Substitutions in a minibinder against a Pseudoxanthomonas helix-turn-helix protein

The target was a helix-turn-helix protein, or possibly one domain of it, from an unclassified Pseudoxanthomonas.

Target sequence: MADEREKFAQRLVHAMQQAGYEPRPIVLFHLFNAKYRGSSVTFQTVSRWLRGRALPEQDKLQVMADLLGVEPHALRFGVSARSRVAETRPPWPAGAGSRERQVVEAFLQLPPKKRELVGELVKALSDSA

Starting binder sequence: SNLTPEDRREVRENIREIRSGIAANKIKLALLKRFGDRGSPRTREDIRATERMIRNYERSLRIEEALL

Here is the predicted structure of the unmutated complex.
């Protein structure tokens, strides 16, 4: 049976997709820890959120809602007919992320052999600097 | 190890993902250091933030590796 944790994971996946992100743990891990000012969360913590095995504490929920351009209550509990007004306030335009974020995301989407080649290139450039 | 085969496979997958994240952030760091304006406070802040992110990834990597 779908439970509160599973429904949260589904909403989190959807919110990531609507914000233009691949809904993978590595992507959310990067985004969250780039924004969160508290102690960093581990990859395992983020993976559990996306797999429906845990719910975030309120401060972490707030950070995820902010970075994904959604209301925290909608992310945590979903939307109702009365909450449609919150959904009609669009998030910031897609693609508002930094160029560096886009580079990281593009690299992570490369096939393994291409990632290895790019890594070798960066190593060569860094060594020559 | 005390992990089930499924759990062990999941841990190994997480390790691969984290290593890719480390590589990606090292690329970002190299670009910032090579092409960024070192005199700019924003560029210096970006470098520090990227270094911090790499440390976060490396911490998570060690946690995952310890499960094996």
């Amino acid at each position: 049976m779908a439970d509160e944790r599973e429904k949260f994971a589904q909403r989190l996946v959807h919110a990531m997709q609507q914000a233009g992100y691949e809904p993978r743990p590595i992507v959310l891990f990067h985004l969250f820890n780039a924004k969160y000012r508290g102690s960093s969360v581990t990859f395992q913590t983020v993976s559990r959120w996306l797999r429906g095995r845990a719910l975030p504490e309120q401060d972490k929920l707030q950070v995820m809602a902010d970075l994904l351009g959604v209301e925290p209550h909608a992310l945590r509990f979903g939307v109702s007919a009365r909450s449609r007004v919150a959904e009609t306030r669009p998030p910031w335009p897609a693609g508002a992320g930094s160029r560096e974020r886009q580079v990281v995301e593009a690299f992570l989407q490369l096939p393994p052999k291409k990632r290895e080649l790019v890594g070798e290139l960066v190593k060569a450039l860094s060594d020559s600097a | 190890s005390n992990l089930t085969p499924e759990d062990r496979r999941e841990v190994r997958e997480n390790i691969r993902e984290i290593r890719s994240g480390i590589a990606a952030n090292k690329i970002k760091l190299a670009l910032l250091k090579r092409f960024g304006d070192r005199g700019s406070p924003r560029t210096r802040e970006d470098i520090r933030a990227t270094e911090r992110m790499i440390r976060n990834y490396e911490r998570s990597l060690r946690i995952e590796e310890a499960l094996l």

All structures and effects reported here were predicted by computation, and none was verified by measurement.

Round 1 made N56→L + L67→Q in the binder's second helix, and the result was greatly improved predicted binding. N56 had hydrogen-bonded to target S40, whereas L56 packed against target N33 and S40, suggesting that this patch accepts a nonpolar side chain. Position 67 only grazed target Q44 before and after. The binder also shifted, losing the hydrogen bond from its S20 to target R115 and the packing of its A23 and A24 against target F107. The gain could not be assigned to either substitution alone. Both were carried forward into the parent sequence, the best design so far and the base for the next round.

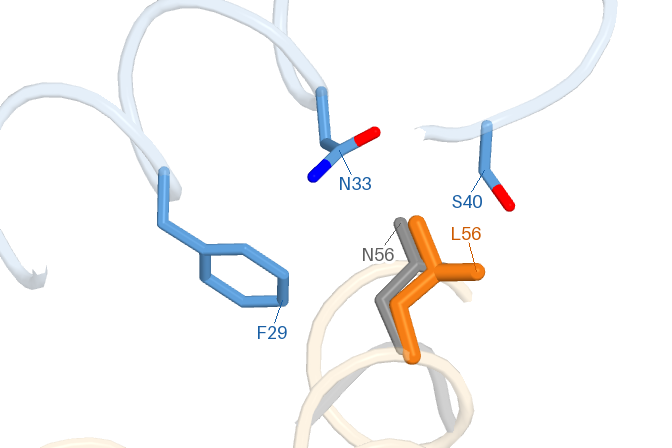
N56→L beside target F29, N33 and S40, with the old binder laid onto the new pose, the old side chain in gray, the new one in orange and target residues in blue. Each close-up shows one of several predicted models, with close polar atoms joined by dashes; the text follows the consensus of the predictions, so the two can differ.

In round 2, E10→D in the binder's first helix moved predicted binding upward. In the parent sequence, E10 packed against target R51 and formed a salt bridge with it. D10 kept these contacts and restored a salt bridge to target R53, while binder S60 regained its packing against target F43. The charge was unchanged, so the shorter side chain probably placed its carboxylate better between the arginines. D10 was retained.

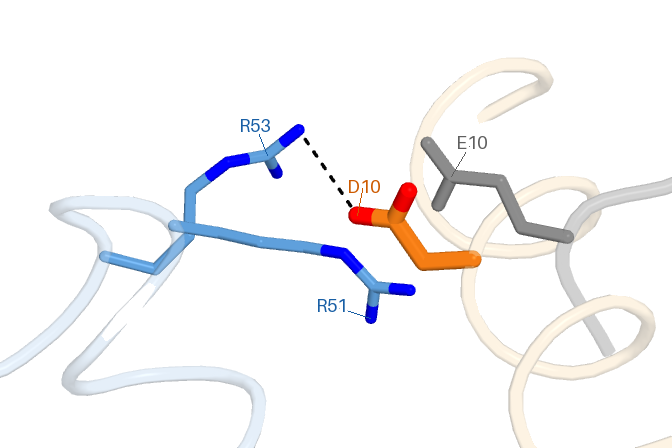
E10→D beside target R51 and R53.

In round 3, E13→D + N25→Y, both in the first helix, left a much weaker binder in the prediction. E13 had formed a salt bridge with target R51, which D13 scarcely reached. Y25 made a hydrogen bond to target H30, which N25 had only brushed. Position 13 may need the length of glutamate, although the pair of changes did not isolate that effect. Neither was kept.

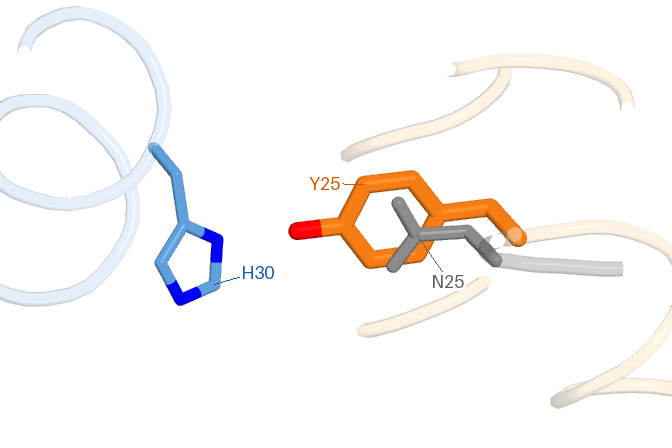
N25→Y beside target H30.

Round 4 introduced E17→I in the first helix, which rendered the modelled binder less sticky toward the target. E17 had combined a salt bridge to target R24 with packing against target F43. I17 packed against target I26 and F43 but could not pair with the arginine. Elsewhere, binder Y57 gained a hydrogen bond and packing with target H30, and binder E13 lost its salt bridge to target R51. The new contacts apparently did not repay the lost charge pairing, and E17 stayed.

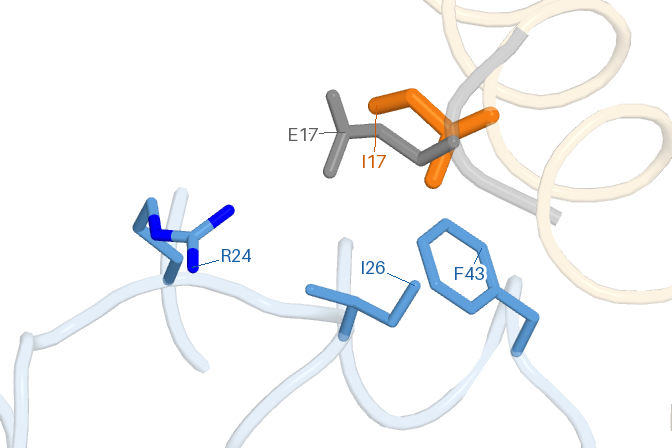
E17→I beside target R24, I26 and F43.

Once E17→W was made in round 5, the binder was predicted to grip the target far more loosely than the parent sequence did. Tryptophan lay against target R24, I26 and F43, but the salt bridge to R24 was gone. As with isoleucine, added hydrophobic surface seemed a poor exchange for the carboxylate, and the substitution was dropped.

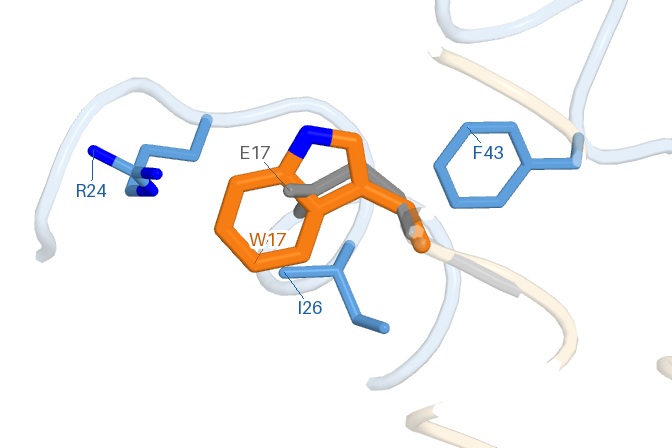
E17→W beside target R24, I26 and F43.

Round 6 tested N14→V in the first helix, and the result was much poorer predicted binding. N14 had rested against target F43 and hydrogen-bonded to target S47 and R51. The variant could not be placed reliably on the target, so its contacts were unknown. Valine's side chain cannot form hydrogen bonds, which plausibly accounted for the loss. The parent sequence was unchanged.

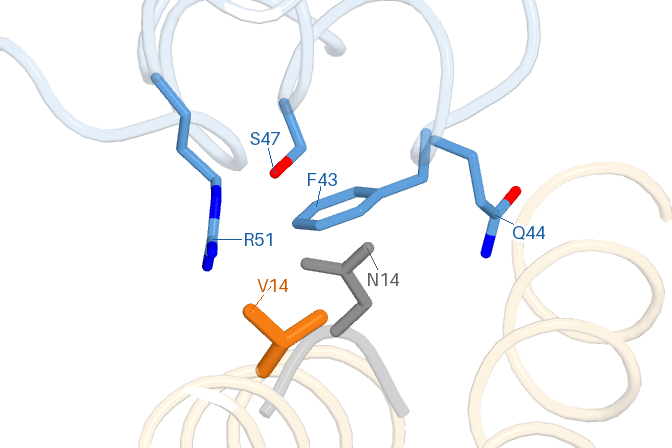
N14→V beside target F43, Q44, S47 and R51.

In round 7, Q67→S near the end of the second helix moved predicted binding in no clear direction. In the current parent sequence Q67 hydrogen-bonded to target Q44, whereas the shorter serine made no lasting contact. That bond therefore appeared to contribute little. With no gain from the change, Q67 remained.

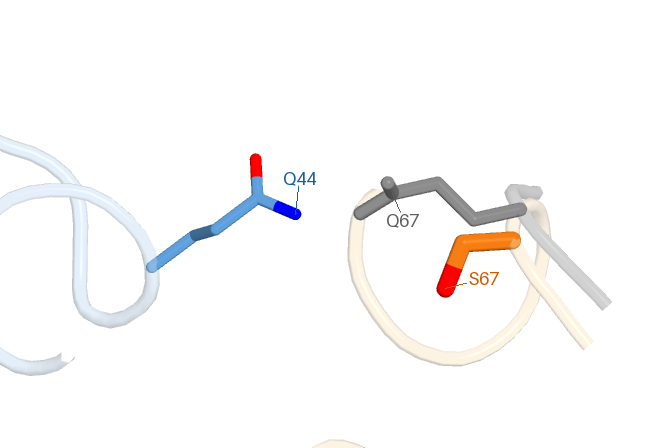
Q67→S beside target Q44.

In round 8, E17→Y + N25→D in the first helix left a far weaker predicted binder, with no dependable bound arrangement. Tyrosine removed the charge that had paired with target R24, while aspartate added a charge where N25 had lightly touched target H30. The outcome agreed with the earlier losses at binder position 17, but a contribution from D25 could not be excluded. Both were discarded.

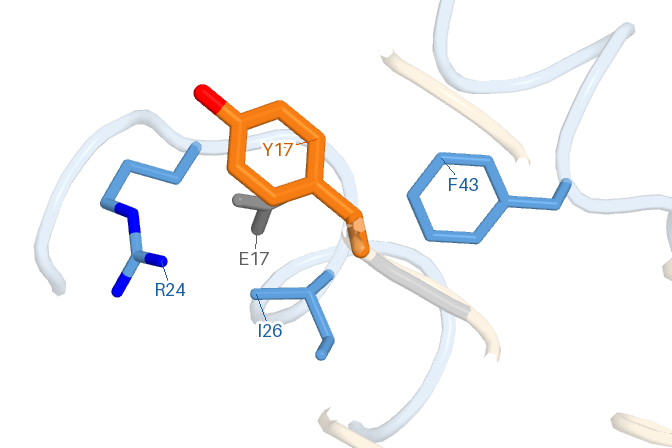
E17→Y beside target R24, I26 and F43, with the variant laid onto the earlier design's pose.

Round 9 combined I18→Y + D46→S, which rendered the binder much less sticky in the prediction. I18, in the first helix, had packed against target F43, while D46, in the second, had no persistent contact with the target. The variant's position on the target was uncertain. Tyrosine may have been too large for the space beside target F43, or losing D46 may have affected the binder's own helix. The pair was not carried forward.

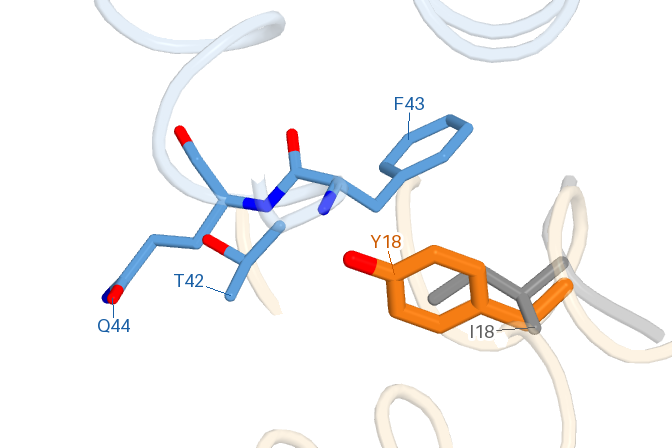
I18→Y beside target T42, F43 and Q44, with the variant laid onto the earlier design's pose.

With E64→A in round 10, the binder was expected to hold the target far more loosely than the parent sequence did. E64, in the second helix, had hydrogen-bonded to the backbone of target Q44, and alanine made no stable contact in its place. In contrast to the dispensable bond from binder Q67 to the same residue, this one appeared to be an anchor, perhaps because a backbone group offers a fixed partner. E64 was kept.

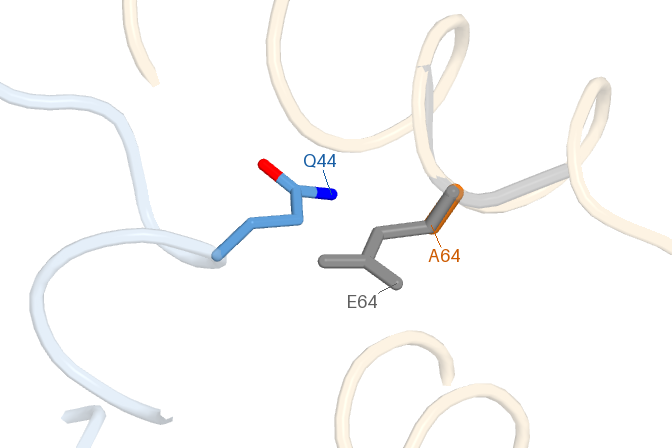
E64→A beside target Q44, with the old binder laid onto the new pose.

Round 11 made E17→I + M53→N, and the outcome was much poorer predicted binding, without a reliable model of the complex. Binder E17 had paired with target R24, and M53, in the second helix, had packed against target H30, N33 and A34. E17→I alone had been less damaging in round 4, so the short, polar asparagine probably added to the loss by giving up methionine's packing. The parent sequence stood.

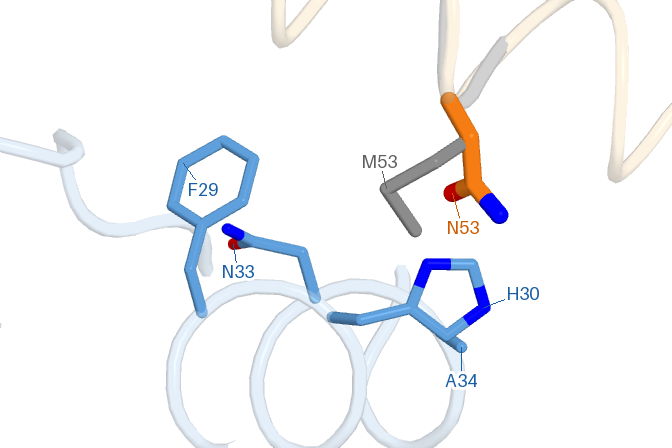
M53→N beside target F29, H30, N33 and A34, with the variant laid onto the earlier design's pose.

In round 12, E6→Y + E13→W in the first helix sent predicted binding sharply downward. E6 had formed a salt bridge with target R53, and E13 with target R51. Neither aromatic replacement stayed in contact with the target. Binder M53 also lost its packing against target A34, and binder Q67 its hydrogen bond to target Q44. This arginine patch appeared to favor acidic partners, though the individual costs were not separated. Both glutamates were retained.

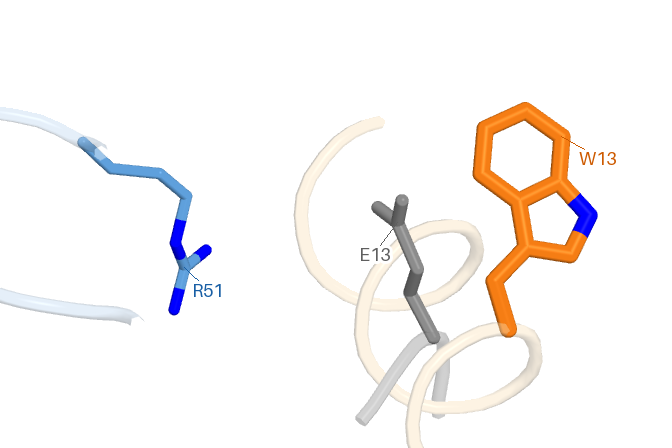
E13→W beside target R51.

In round 13, N14→W left the design a much weaker binder by prediction, and it was set aside. No trustworthy placement on the target emerged. The large indole probably could not fit where asparagine had touched target F43 and bonded to target S47 and R51. Together with the valine result, this suggested that binder position 14 needed a side chain both compact and polar.

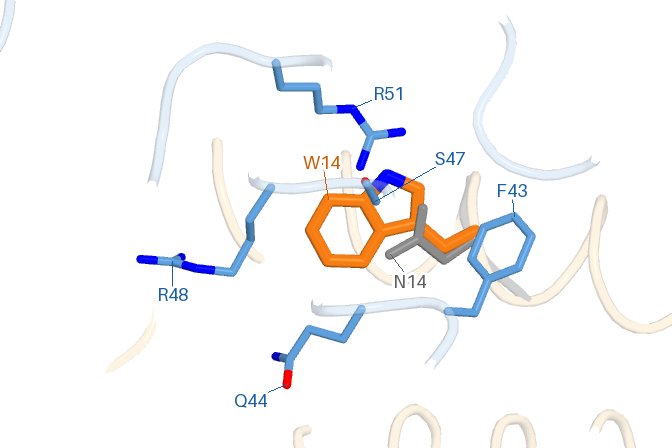
N14→W beside target F43, Q44, S47, R48 and R51, with the variant laid onto the earlier design's pose.

Round 14 introduced N25→H + L56→Y, which made the binder less sticky toward the target in the model. H25, like N25, only skimmed target H30, and Y56 packed against target N33 and S40 as leucine had. Binder M53 gained packing against target F29, but binder R52 lost its hydrogen bond to the backbone of target N33, and binder Y57 its packing against target I26. The bulkier ring at position 56 may have displaced its neighbors, although it was not tested alone. Neither substitution was adopted.

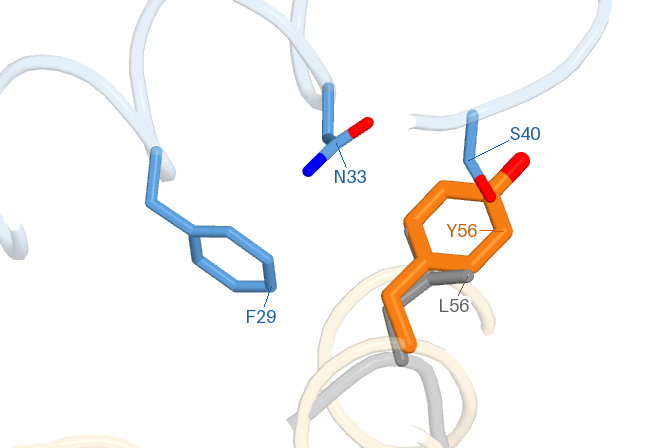
L56→Y beside target F29, N33 and S40.

Once I18→Y + R52→Y were made in round 15, the predicted grip was far looser than that of the parent sequence, and the bound position was unresolved. I18 had packed against target F43. R52, in the second helix, had bonded to the backbone of target N33 while lying near the like charge of target R37. Any relief of that repulsion was evidently outweighed. I18→Y was shared with round 9, which cast suspicion on it without isolating it. The pair was dropped.

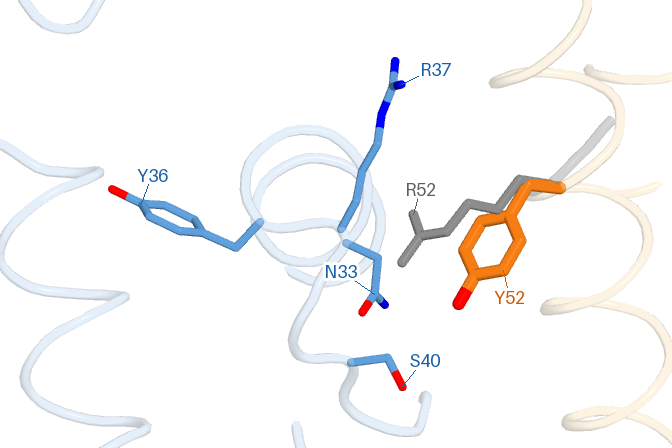
R52→Y beside target N33, Y36, R37 and S40, with the variant laid onto the earlier design's pose.

Round 16 tested D46→T + L56→M in the second helix, and the result was much poorer computed binding. Position 46 had no consistent target contact with either side chain. M56 still packed against target N33 but no longer against target S40, and binder R52 again lost its bond to the backbone of target N33. Branched leucine may fit this patch better than flexible methionine, but an indirect effect of D46→T remained possible. The parent sequence was kept.

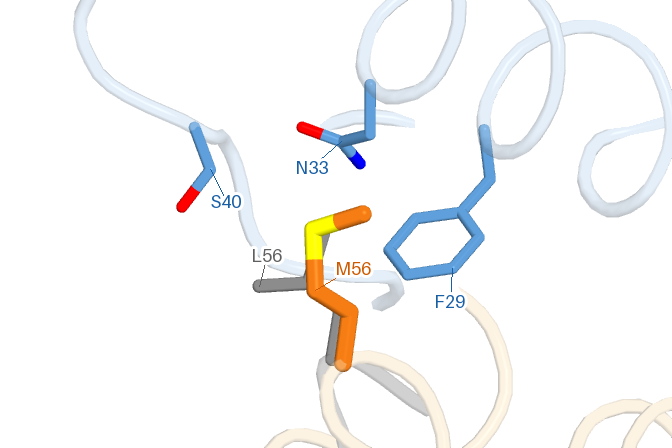
L56→M beside target F29, N33 and S40.

In round 17, N14→D + Y57→A moved predicted binding upward. D14 preserved the packing against target F43 and the hydrogen bond to target S47, and turned the hydrogen bond with target R51 into a salt bridge. In the second helix, Y57 had packed against target I26 and F29, whereas A57 only grazed F29. The binder shifted, and its E17 gained packing against target I26. Aspartate plausibly helped by adding charge at the size of asparagine, and alanine may have allowed the shift, but their effects were not separated. Both were carried forward.

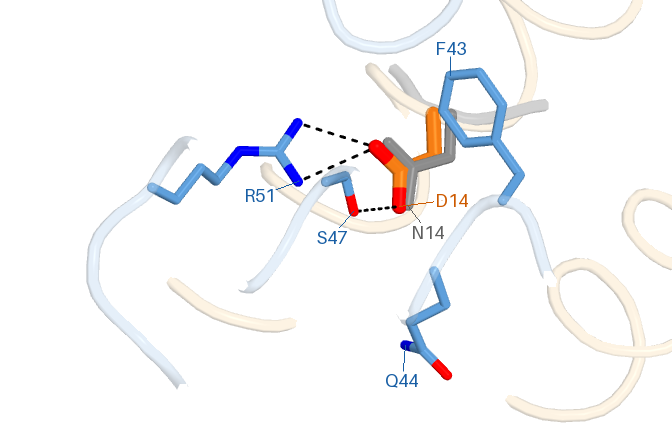
N14→D beside target F43, Q44, S47 and R51.

The best design overall came from round 17 and carried E10→D + N14→D + N56→L + Y57→A + L67→Q. It was predicted to bind far better than the starting binder, and its interface was modelled with confidence.

Final binder sequence: SNLTPEDRRDVREDIREIRSGIAANKIKLALLKRFGDRGSPRTREDIRATERMIRLAERSLRIEEAQL

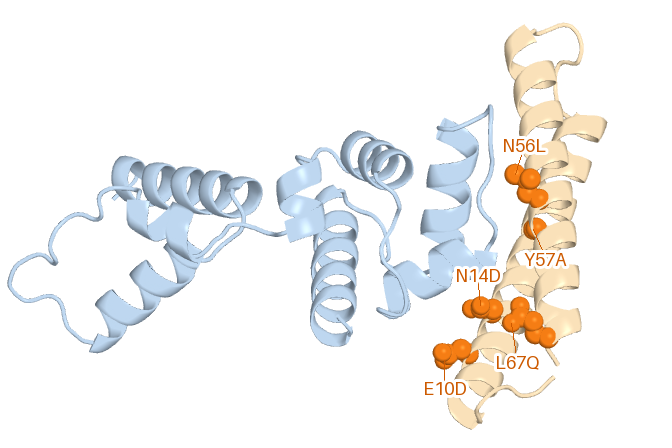
The whole final complex, with the target in pale blue, the binder in pale orange and the side chains that differ from the start as orange spheres.

Overall, the predictions favored an acidic face on the binder's first helix, matched to the target's arginines. Binder E6 paired with target R53, D10 with target R51 and R53, E13 and D14 with target R51, and E17 with target R24. Length appeared to matter as well as charge, with aspartate preferred at position 10, a compact polar residue at 14 and probably glutamate at 13. Target F43 provided a packing center for binder D14, E17, I18 and S60. On the second helix, the favored design placed nonpolar M53 and L56 around target N33, flanked by hydrogen bonds from binder R52 and E64 to the target backbone. Binder position 67 tolerated serine, and the ring at 57 was dispensable, at least alongside D14. The predictions argued against replacing the interface acids or position 14 with hydrophobic or aromatic residues. Less certainly, because the evidence came from paired substitutions, they also disfavored tyrosine at binder position 18, a short polar residue at 53, and tyrosine or methionine at 56.